# Fv binder variants against an HTH araC/xylS-type domain-containing protein

The target is an HTH araC/xylS-type domain-containing protein from Verrucomicrobiota bacterium.

Target sequence: MSPKNYINAMRLNGVHKQLRGAQPGQIRVADAANNWGFWHMGQFAADYRKLFGENPSATLGCNAQPCKPTCPFRSKCLICRA

Starting Fv, heavy and light chains: VH: QVQLVQSGAEVKKPGSSVKVSCKASGGSIADHVISWVRQAPGQGLEWMGWIFLSIDGDNYAQKFQGRVIITADESSNTAYMELNSLKSEDTAVYYCAKKRLPDDDGDDDDTGSALDIWGQGTMVTVSS VL: DIVLTQTPLSLPVSLGDQASISCRSSQSSLHSDGNTYLHWYLQKPGQSPKLLIYKASNRFSGVPDRFSGSGSGTDFTLKISRVEAEDLGVYFCSQASRSDLTTFGAGTKLELK

Modelled complex:
């Protein structure tokens, strides 16, 4: 893993953690991405999806209820993350 | 590859609104940052804002904040730009354009901020 | 916030000449990831703009080798080694910053003497 890829993965994990910890409406995905040093939303979203298997908006949209099968933002909600 | 086709020319009166469409083909609108850029006759390019459904996000240039609404409809694969309270100085060609996204896992191919595909432009004329 | 100053605004040339166009940014275009988000576009008469150079020095697909970009920080140059008729038009530099905020330079018109 190159140093650049390692730092990028750290930043992506930071965004992921921030989005998991927020309710919809508490933060915009773009603001979370900026907080972790991502300026360009297309590249950010592509890298995020590659690492986490879902779009950033889906991560935020499924925070409302843990372990519920009815997340409207993706077919596979992160339901059983403790 | 993705192609962007815009709605036809419009003539509007001052104080009215215009809504320009930008239909994508060859790929999903939801996977791209769609930007809107205008060009007054004989003038340069002026960025207006963008929409990106994958992050449920949009952003606007400060000059247009409060007057422009950028939306997209995934089911019709179409982005829209609505400009309200039109004035004669809003006479321009309005372009949609998309930012390049990487299609594969290439560490050296970071071109996601450049506008690689542009629509043909939509002339909007605002006159009495 | 960011201002891109292009010089010259008009560049009269003869076919076969070398042409050089400058773009100066009021703020560094270097991102903390090591990339420079400054791009060049050509708008030929009656056409939409087309991407020529991305990230200061990378030629976009299909762009001839006579186009080259260079520069870093705040000062950038687009060079055409031998101007051809299809190169005439208006050249714009552009810088993207946080949240994909985008700025364009005023343009440089490359035209025949």
């Amino acid at each position: 893993m190159s140093p650049k890829n390692y730092i990028n993965a750290m930043r992506l994990n930071g965004v992921h953690k921030q989005l998991r910890g927020a309710q919809p409406g508490q933060i915009r995905v773009a603001d979370a991405a900026n907080n972790w040093g991502f300026w360009h939303m297309g590249q950010f979203a592509a890298d995020y999806r590659k690492l986490f298997g879902e779009n950033p908006s889906a991560t935020l949209g499924c925070n409302a209820q843990p372990c519920k099968p009815t997340c409207p933002f993706r077919s596979k909600c992160l339901i059983c993350r403790a | 590859q993705v192609q962007l086709v815009q709605s036809g020319a419009e003539v509007k009166k001052p104080g009215s609104s215009v809504k320009v469409s930008c239909k994508a083909s060859g790929g999903s609108i939801a996977d791209h940052v769609i930007s809107w850029v205008r060009q007054a006759p004989g003038q340069g390019l002026e960025w207006m804002g963008w929409i990106f459904l994958s992050i449920d996000g949009d952003n606007y240039a400060q000059k247009f904040q409060g007057r422009v609404i950028i939306t997209a409809d995934e089911s019709s694969n179409t982005a829209y730009m609505e400009l309200n309270s039109l004035k004669s100085e809003d006479t321009a060609v309005y372009y949609c354009a998309k930012k390049r996204l990487p299609d594969d896992d290439g560490d050296d191919d970071d071109t996601g901020s450049a506008l690689d595909i542009w629509g043909q432009g939509t002339m909007v004329t605002v006159s009495s | 916030d960011i201002v891109l100053t292009q010089t010259p605004l008009s560049l009269p040339v003869s076919l076969g000449d070398q042409a050089s166009i400058s773009c100066r940014s009021s703020q560094s275009s270097l991102h903390s990831d090591g990339n420079t988000y400054l791009h060049w576009y050509l708008q030929k008469p009656g056409q939409s703009p087309k991407l020529l150079i991305y990230k200061a020095s990378n030629r976009f697909s299909g762009v001839p080798d006579r186009f080259s970009g260079s520069g870093s920080g705040t000062d950038f140059t687009l060079k055409i080694s031998r101007v051809e008729a299809e190169d005439l038009g208006v050249y714009f530099c552009s810088q993207a910053s946080r949240s994909d905020l985008t700025t364009f330079g005023a343009g440089t018109k490359l035209e025949l003497k």

Structures and binding effects on this page are computed, not measured in an experiment.

## Heavy P102S with light S99N

This variant swaps P102 in heavy CDR-H3 and S99 in light CDR-L3 (numbering is sequential along each chain). The predicted effect is positive, and both swaps carry forward into the reference. The starting design has no reliable modelled placement, so its old contacts are unknown. In the new model, heavy S102 hydrogen-bonds to target Q43 through both backbone and side chain, and light N99 hydrogen-bonds to target N34. Polar side chains plausibly suit these polar partners, but the two swaps are not separated.

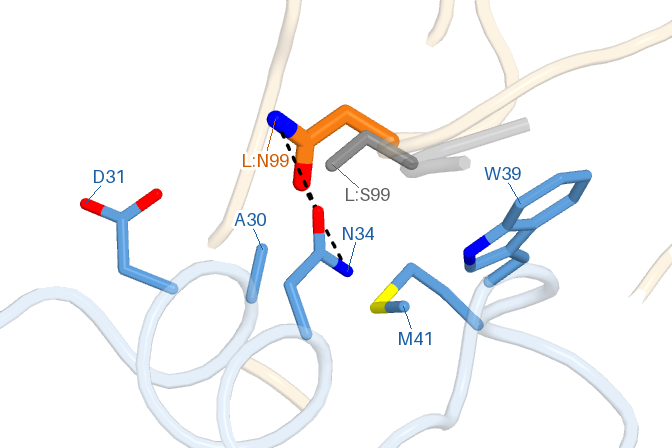
Light S99N, with the old side chain gray, the new one orange and target residues, including N34 and W39, blue. These views use one predicted model apiece and draw its polar contacts as dashes; the discussion ignores those that don't recur across predictions.

## Heavy L101H and D107Y with light D100L

Two swaps fall in CDR-H3 and one in CDR-L3. The variant ranks lower, and the reference stays as it was. There, heavy L101 rests against target G42, and heavy D107 comes only loosely near K4. Light D100 does much more: it hydrogen-bonds to H40 and to the backbone of M41, and pairs backbone to backbone with W39. The variant has no dependable placement, so its contacts can't be read. Leucine cannot make the side-chain hydrogen bonds of D100, which may contribute, though any of the three swaps could be responsible.

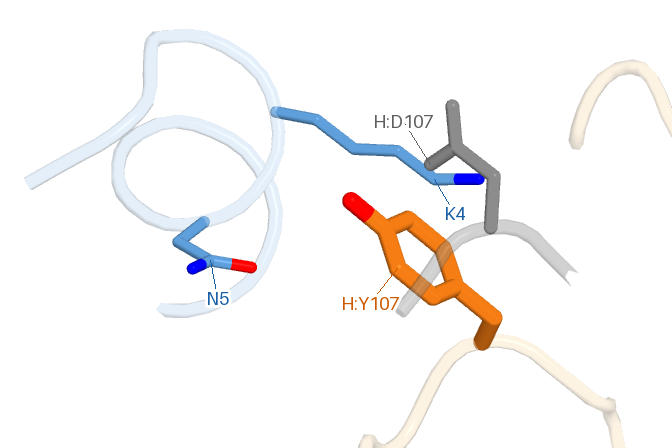
Heavy D107Y laid onto the earlier design's pose, near target K4 and N5.

## Light R98D

This single swap in CDR-L3 reverses a charge. It is predicted to be advantageous, and D98 joins the reference. R98 lies against target N34 and W39; D98 keeps only W39. Elsewhere, heavy S54 gains a hydrogen bond to N55, while heavy V33 and W50 lose their contact with M41. This tally doesn't explain the gain. One possibility is that an acid is better suited than a base to a site containing K4, R49 and K50, although D98 forms no salt bridge in the model.

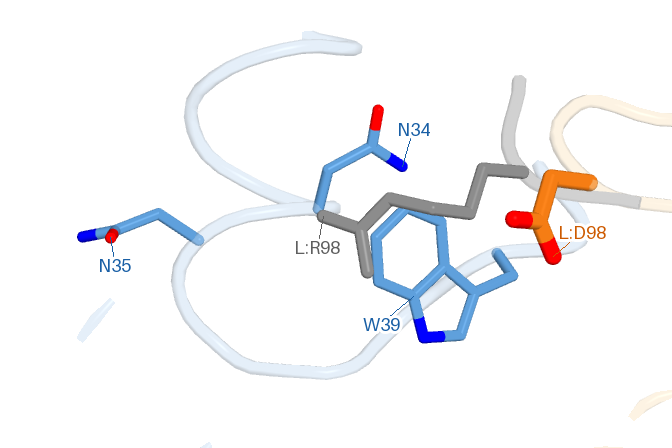
Light R98D beside target N34, N35 and W39.

## Heavy F52L and L101P with light D100E

The swaps sit in CDR-H2, CDR-H3 and CDR-L3. Together they are predicted to bind worse, and none is kept. Heavy F52 covers target M41, G42 and A45, while L52 reaches only M41. Heavy L101 touches G42, Q43 and A46, but P101 keeps just Q43. Light E100 retains the hydrogen bond to the M41 backbone and contact with H40, yet loses the hydrogen bond to H40. Proline's rigidity may limit how residue 101 fits, but the model doesn't isolate which swap costs most.

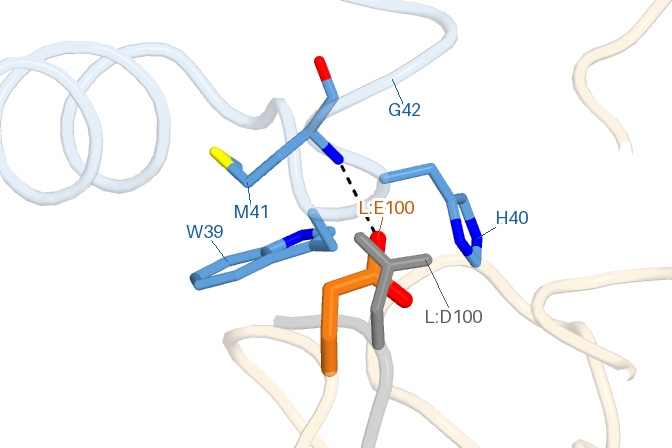
Light D100E facing target W39, H40, M41 and G42.

## Heavy L53K and G106R with light Y37K

Three positively charged side chains enter, in CDR-H2, CDR-H3 and CDR-L1. The predicted effect is strongly negative, and the reference is unchanged. Before the swaps, heavy L53 grazes target S57, heavy G106 comes near K4, and light Y37 lies against H40. No trustworthy placement is available afterwards. Arginine near K4 would bring like charges together, and lysine lacks the aromatic ring that Y37 offers H40. Either could matter, but the swaps are tested only as a group.

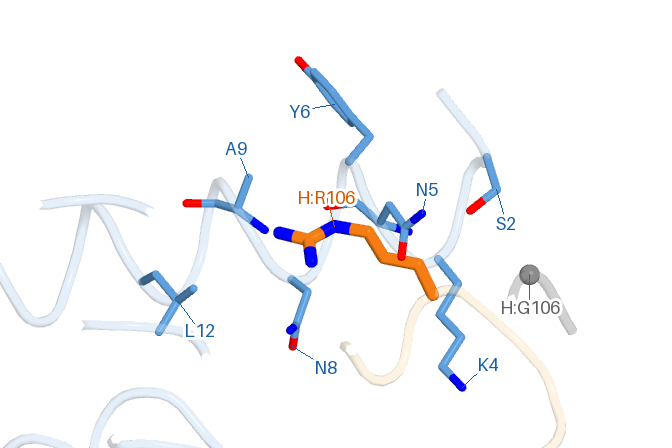
Heavy G106R laid onto the earlier design's pose, among target residues including S2, K4 and N5.

## Heavy G106L with light A96L

Here two small residues, one in CDR-H3 and one in CDR-L3, become leucine. The variant ranks much lower, so G106 and A96 remain in the reference. Both originals have only slight contact with the target, G106 with K4 and A96 with H40. The model cannot place the variant dependably. Added bulk may be hard to accommodate at one or both positions; which one is unresolved.

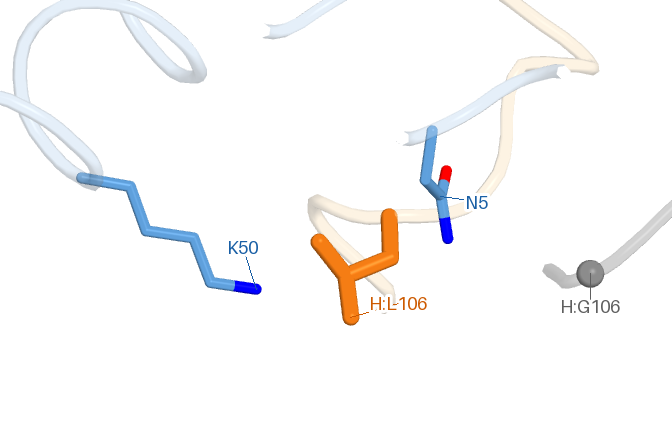
Heavy G106L laid onto the earlier design's pose, with target N5 and K50.

## Heavy F52L with L101T

This pair revisits CDR-H2 position 52 and CDR-H3 position 101. The modelled interaction gets stronger, and both swaps enter the reference. L52 again touches only target M41, but T101 keeps all three neighbours of L101: G42, Q43 and A46. Heavy W50 regains contact with M41. Against that, heavy S54 loses its hydrogen bond to N55, heavy S113 its contact with H40, and light D100 its hydrogen bond to H40. The contacts alone don't account for the improvement. It does show that F52L can sit in a better-ranked design.

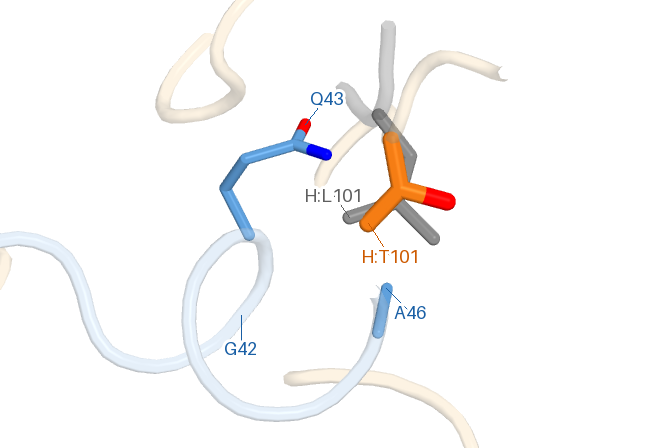
Heavy L101T against target G42, Q43 and A46.

## Heavy G112F

A large aromatic side chain replaces glycine late in CDR-H3. The variant ranks higher, and F112 is carried forward. Neither G112 nor F112 holds a lasting contact with the target. The visible change is next door, where heavy T111 now rests against target H40. The benefit may therefore be indirect, through the shape of the loop.

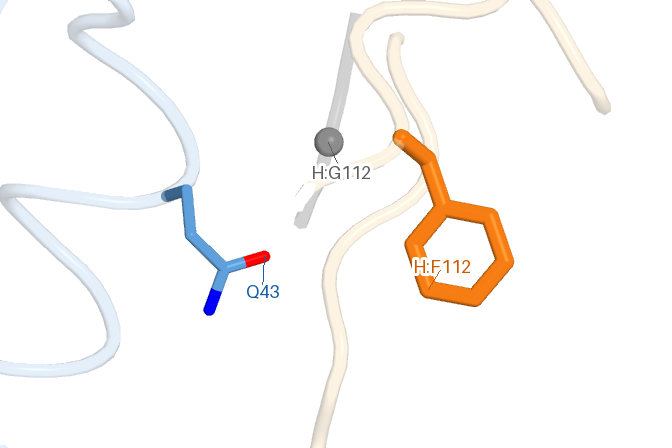
Heavy G112F, with target Q43 nearby.

## Heavy L52H, S54W and I55K

All three swaps are in CDR-H2. They are predicted to be severely damaging as a set, and the reference keeps L52, S54 and I55. L52 touches target M41; S54 sits against N55 and hydrogen-bonds through its backbone to S57. I55 fills a largely hydrophobic patch made by V29, M41, F44 and P56. The variant's own contacts are unknown for want of a reliable model. A charged lysine is a poor match for that patch, which probably hurts, though the share of each swap is open.

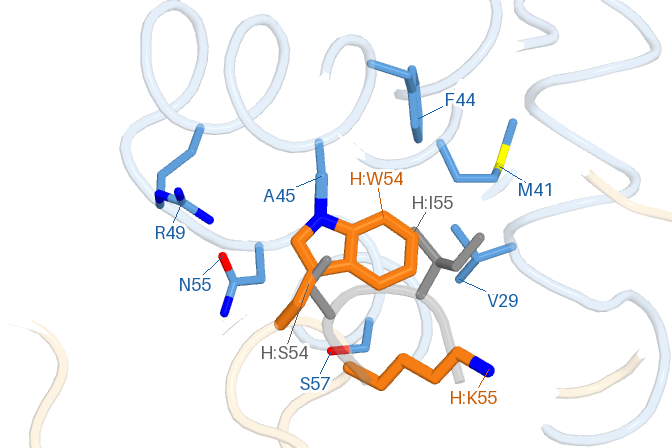
Heavy S54W and I55K near target residues including V29, M41, F44 and N55.

## Heavy D110L

One acidic residue in CDR-H3 becomes hydrophobic. This single swap is predicted to be highly damaging, so D110 stays. Its direct contact is minor, a light touch on target Q43, and the variant cannot be placed with confidence. The contacts don't explain so large a loss; losing the charge may disturb the loop itself.

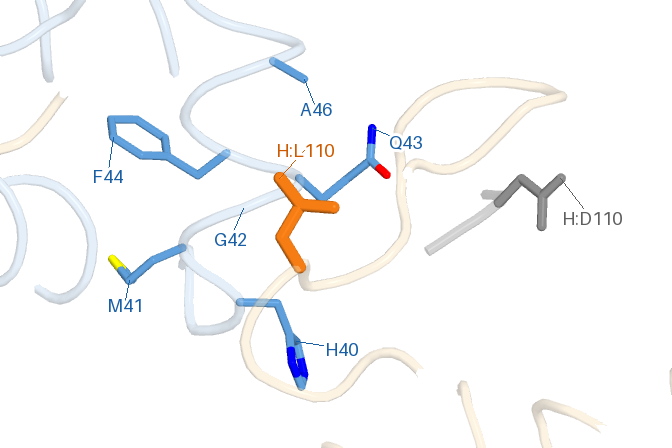
Heavy D110L laid onto the earlier design's pose, near target residues including H40, G42 and Q43.

## Heavy T101M with D108T

Both swaps are in CDR-H3. The predicted effect is negative, and neither is adopted. M101 touches the same target residues as T101: G42, Q43 and A46. D108, however, hydrogen-bonds to target S2, whereas T108 only brushes K4. Light D100 also loses its contact with H40, while light Y37 gains a hydrogen bond there. Loss of the acid at 108 is a plausible cause, but M101 isn't cleared.

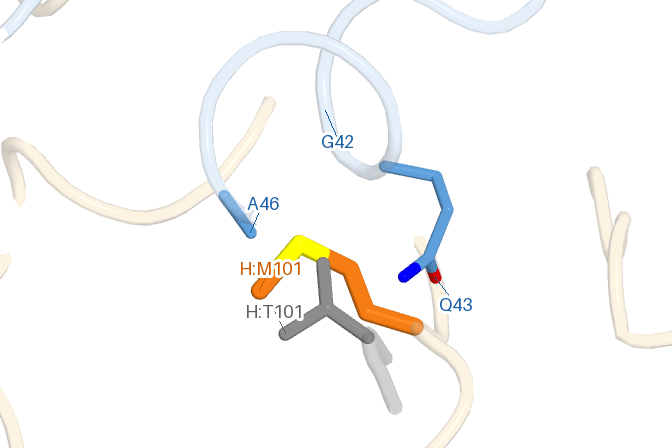
Heavy T101M against target G42, Q43 and A46.

## Heavy D31Y with D110V

This variant removes one acid from CDR-H1 and another from CDR-H3. It is predicted to bind far worse, and the reference holds. D31 lies close to target R49 and D110 close to Q43, both with little contact; no dependable placement follows the swaps. Since D110L alone is similarly harmful, D110V may account for much of the loss. The effect of D31Y remains unknown.

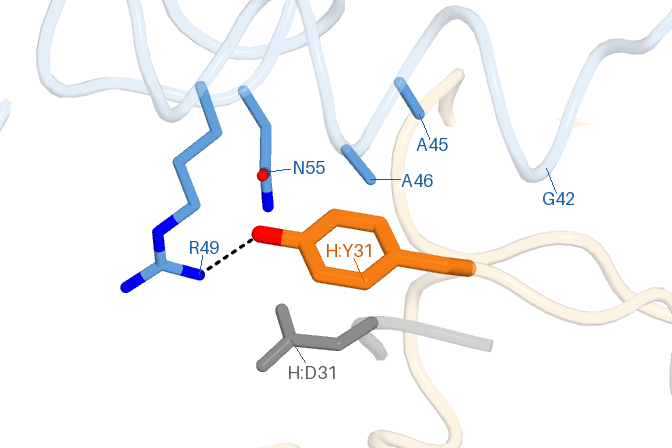
Heavy D31Y near target residues including R49 and N55.

## Heavy S54A and D103E with light H31Q

The swaps lie in CDR-H2, CDR-H3 and CDR-L1. The variant is predicted to bind better, and all three become part of the reference. A54 preserves S54's contacts with target N55 and S57, which fits hydrogen bonds made by the backbone. E103 newly reaches A46 and forms a salt bridge with R49, while Q31 gives up the contact H31 had with W39. Heavy D31 also gains a hydrogen bond to N55, and heavy D108 a salt bridge with K50. Opposite charges may help, but the gain belongs to the group.

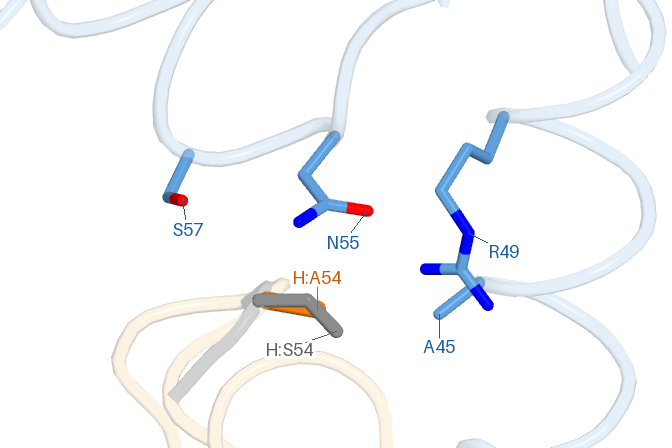
Heavy S54A beside target A45, R49, N55 and S57.

## Light N99V with D100N

These neighbouring swaps in CDR-L3 make the modelled interaction weaker, and the reference keeps N99 and D100. N99 hydrogen-bonds to target N34 and pairs backbone to backbone with W39; V99 holds neither contact. D100 touches H40 and hydrogen-bonds to the backbone of M41, but N100 makes only faint contact there. Valine's side chain cannot hydrogen-bond, which may explain part of the loss.

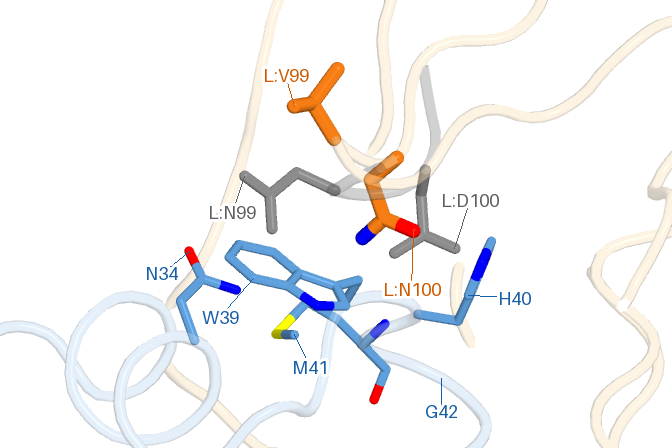
Light N99V and D100N near target N34, W39, H40, M41 and G42.

## Heavy E103D

This swap shortens the acid in CDR-H3. It is predicted to be tolerated, ranking level with the reference, which retains E103. D103 loses the contact with target A46 and the salt bridge with R49, and heavy D108 loses its salt bridge with K50. These contacts evidently add little to the predicted ranking, so the earlier gain with S54A and H31Q probably doesn't depend on D103E.

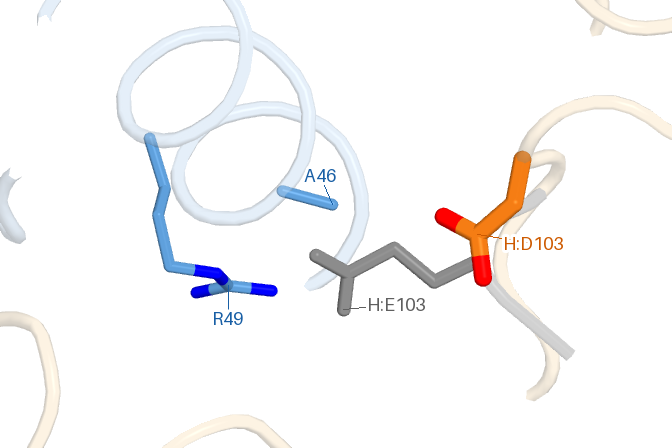
Heavy E103D facing target A46 and R49.

## The best design

The best design is the variant with heavy S54A and D103E and light H31Q, built on the swaps kept before it. It is predicted to bind far better than the starting Fv, and its modelled interface is confident.

Best design, heavy and light chains: VH: QVQLVQSGAEVKKPGSSVKVSCKASGGSIADHVISWVRQAPGQGLEWMGWILLAIDGDNYAQKFQGRVIITADESSNTAYMELNSLKSEDTAVYYCAKKRTSEDDGDDDDTFSALDIWGQGTMVTVSS VL: DIVLTQTPLSLPVSLGDQASISCRSSQSSLQSDGNTYLHWYLQKPGQSPKLLIYKASNRFSGVPDRFSGSGSGTDFTLKISRVEAEDLGVYFCSQASDNDLTTFGAGTKLELK

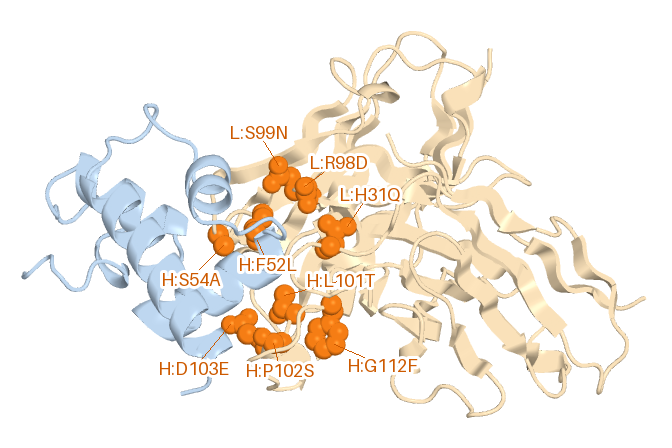
The whole complex, with the target pale blue, the binder pale orange and the side chains changed from the start as orange spheres.

## What this target wants from a binder

The predictions favor a hydrophobic CDR-H2 over the target's M41 region. Heavy I55 fills the patch of V29, M41, F44 and P56, and L52 adds contact with M41. Position 54 works with a small residue, serine or alanine, because its backbone does the bonding. Polar, charged or bulky replacements here fare badly, though only as a set.

In CDR-H3, T101 and S102 suit the stretch around G42 and Q43. Position 103 accepts either acid. D110 is the clearest residue to keep, since replacing it alone is predicted to be highly damaging. G106 is best left small, although both larger replacements arrive with other swaps. Acids at heavy 31 and 108 match R49 and K50 in charge, but their individual value is untested.

On the light chain, N99 serves N34 and W39, and D100 serves H40 and M41. Leucine, glutamate and asparagine at 100 all appear in lower-ranked variants, never alone. Aspartate at 98 is favored over arginine. Avoid adding positive charge near K4, or bulk where a small loop residue already fits, while remembering that F112 shows a large side chain can help away from direct contact.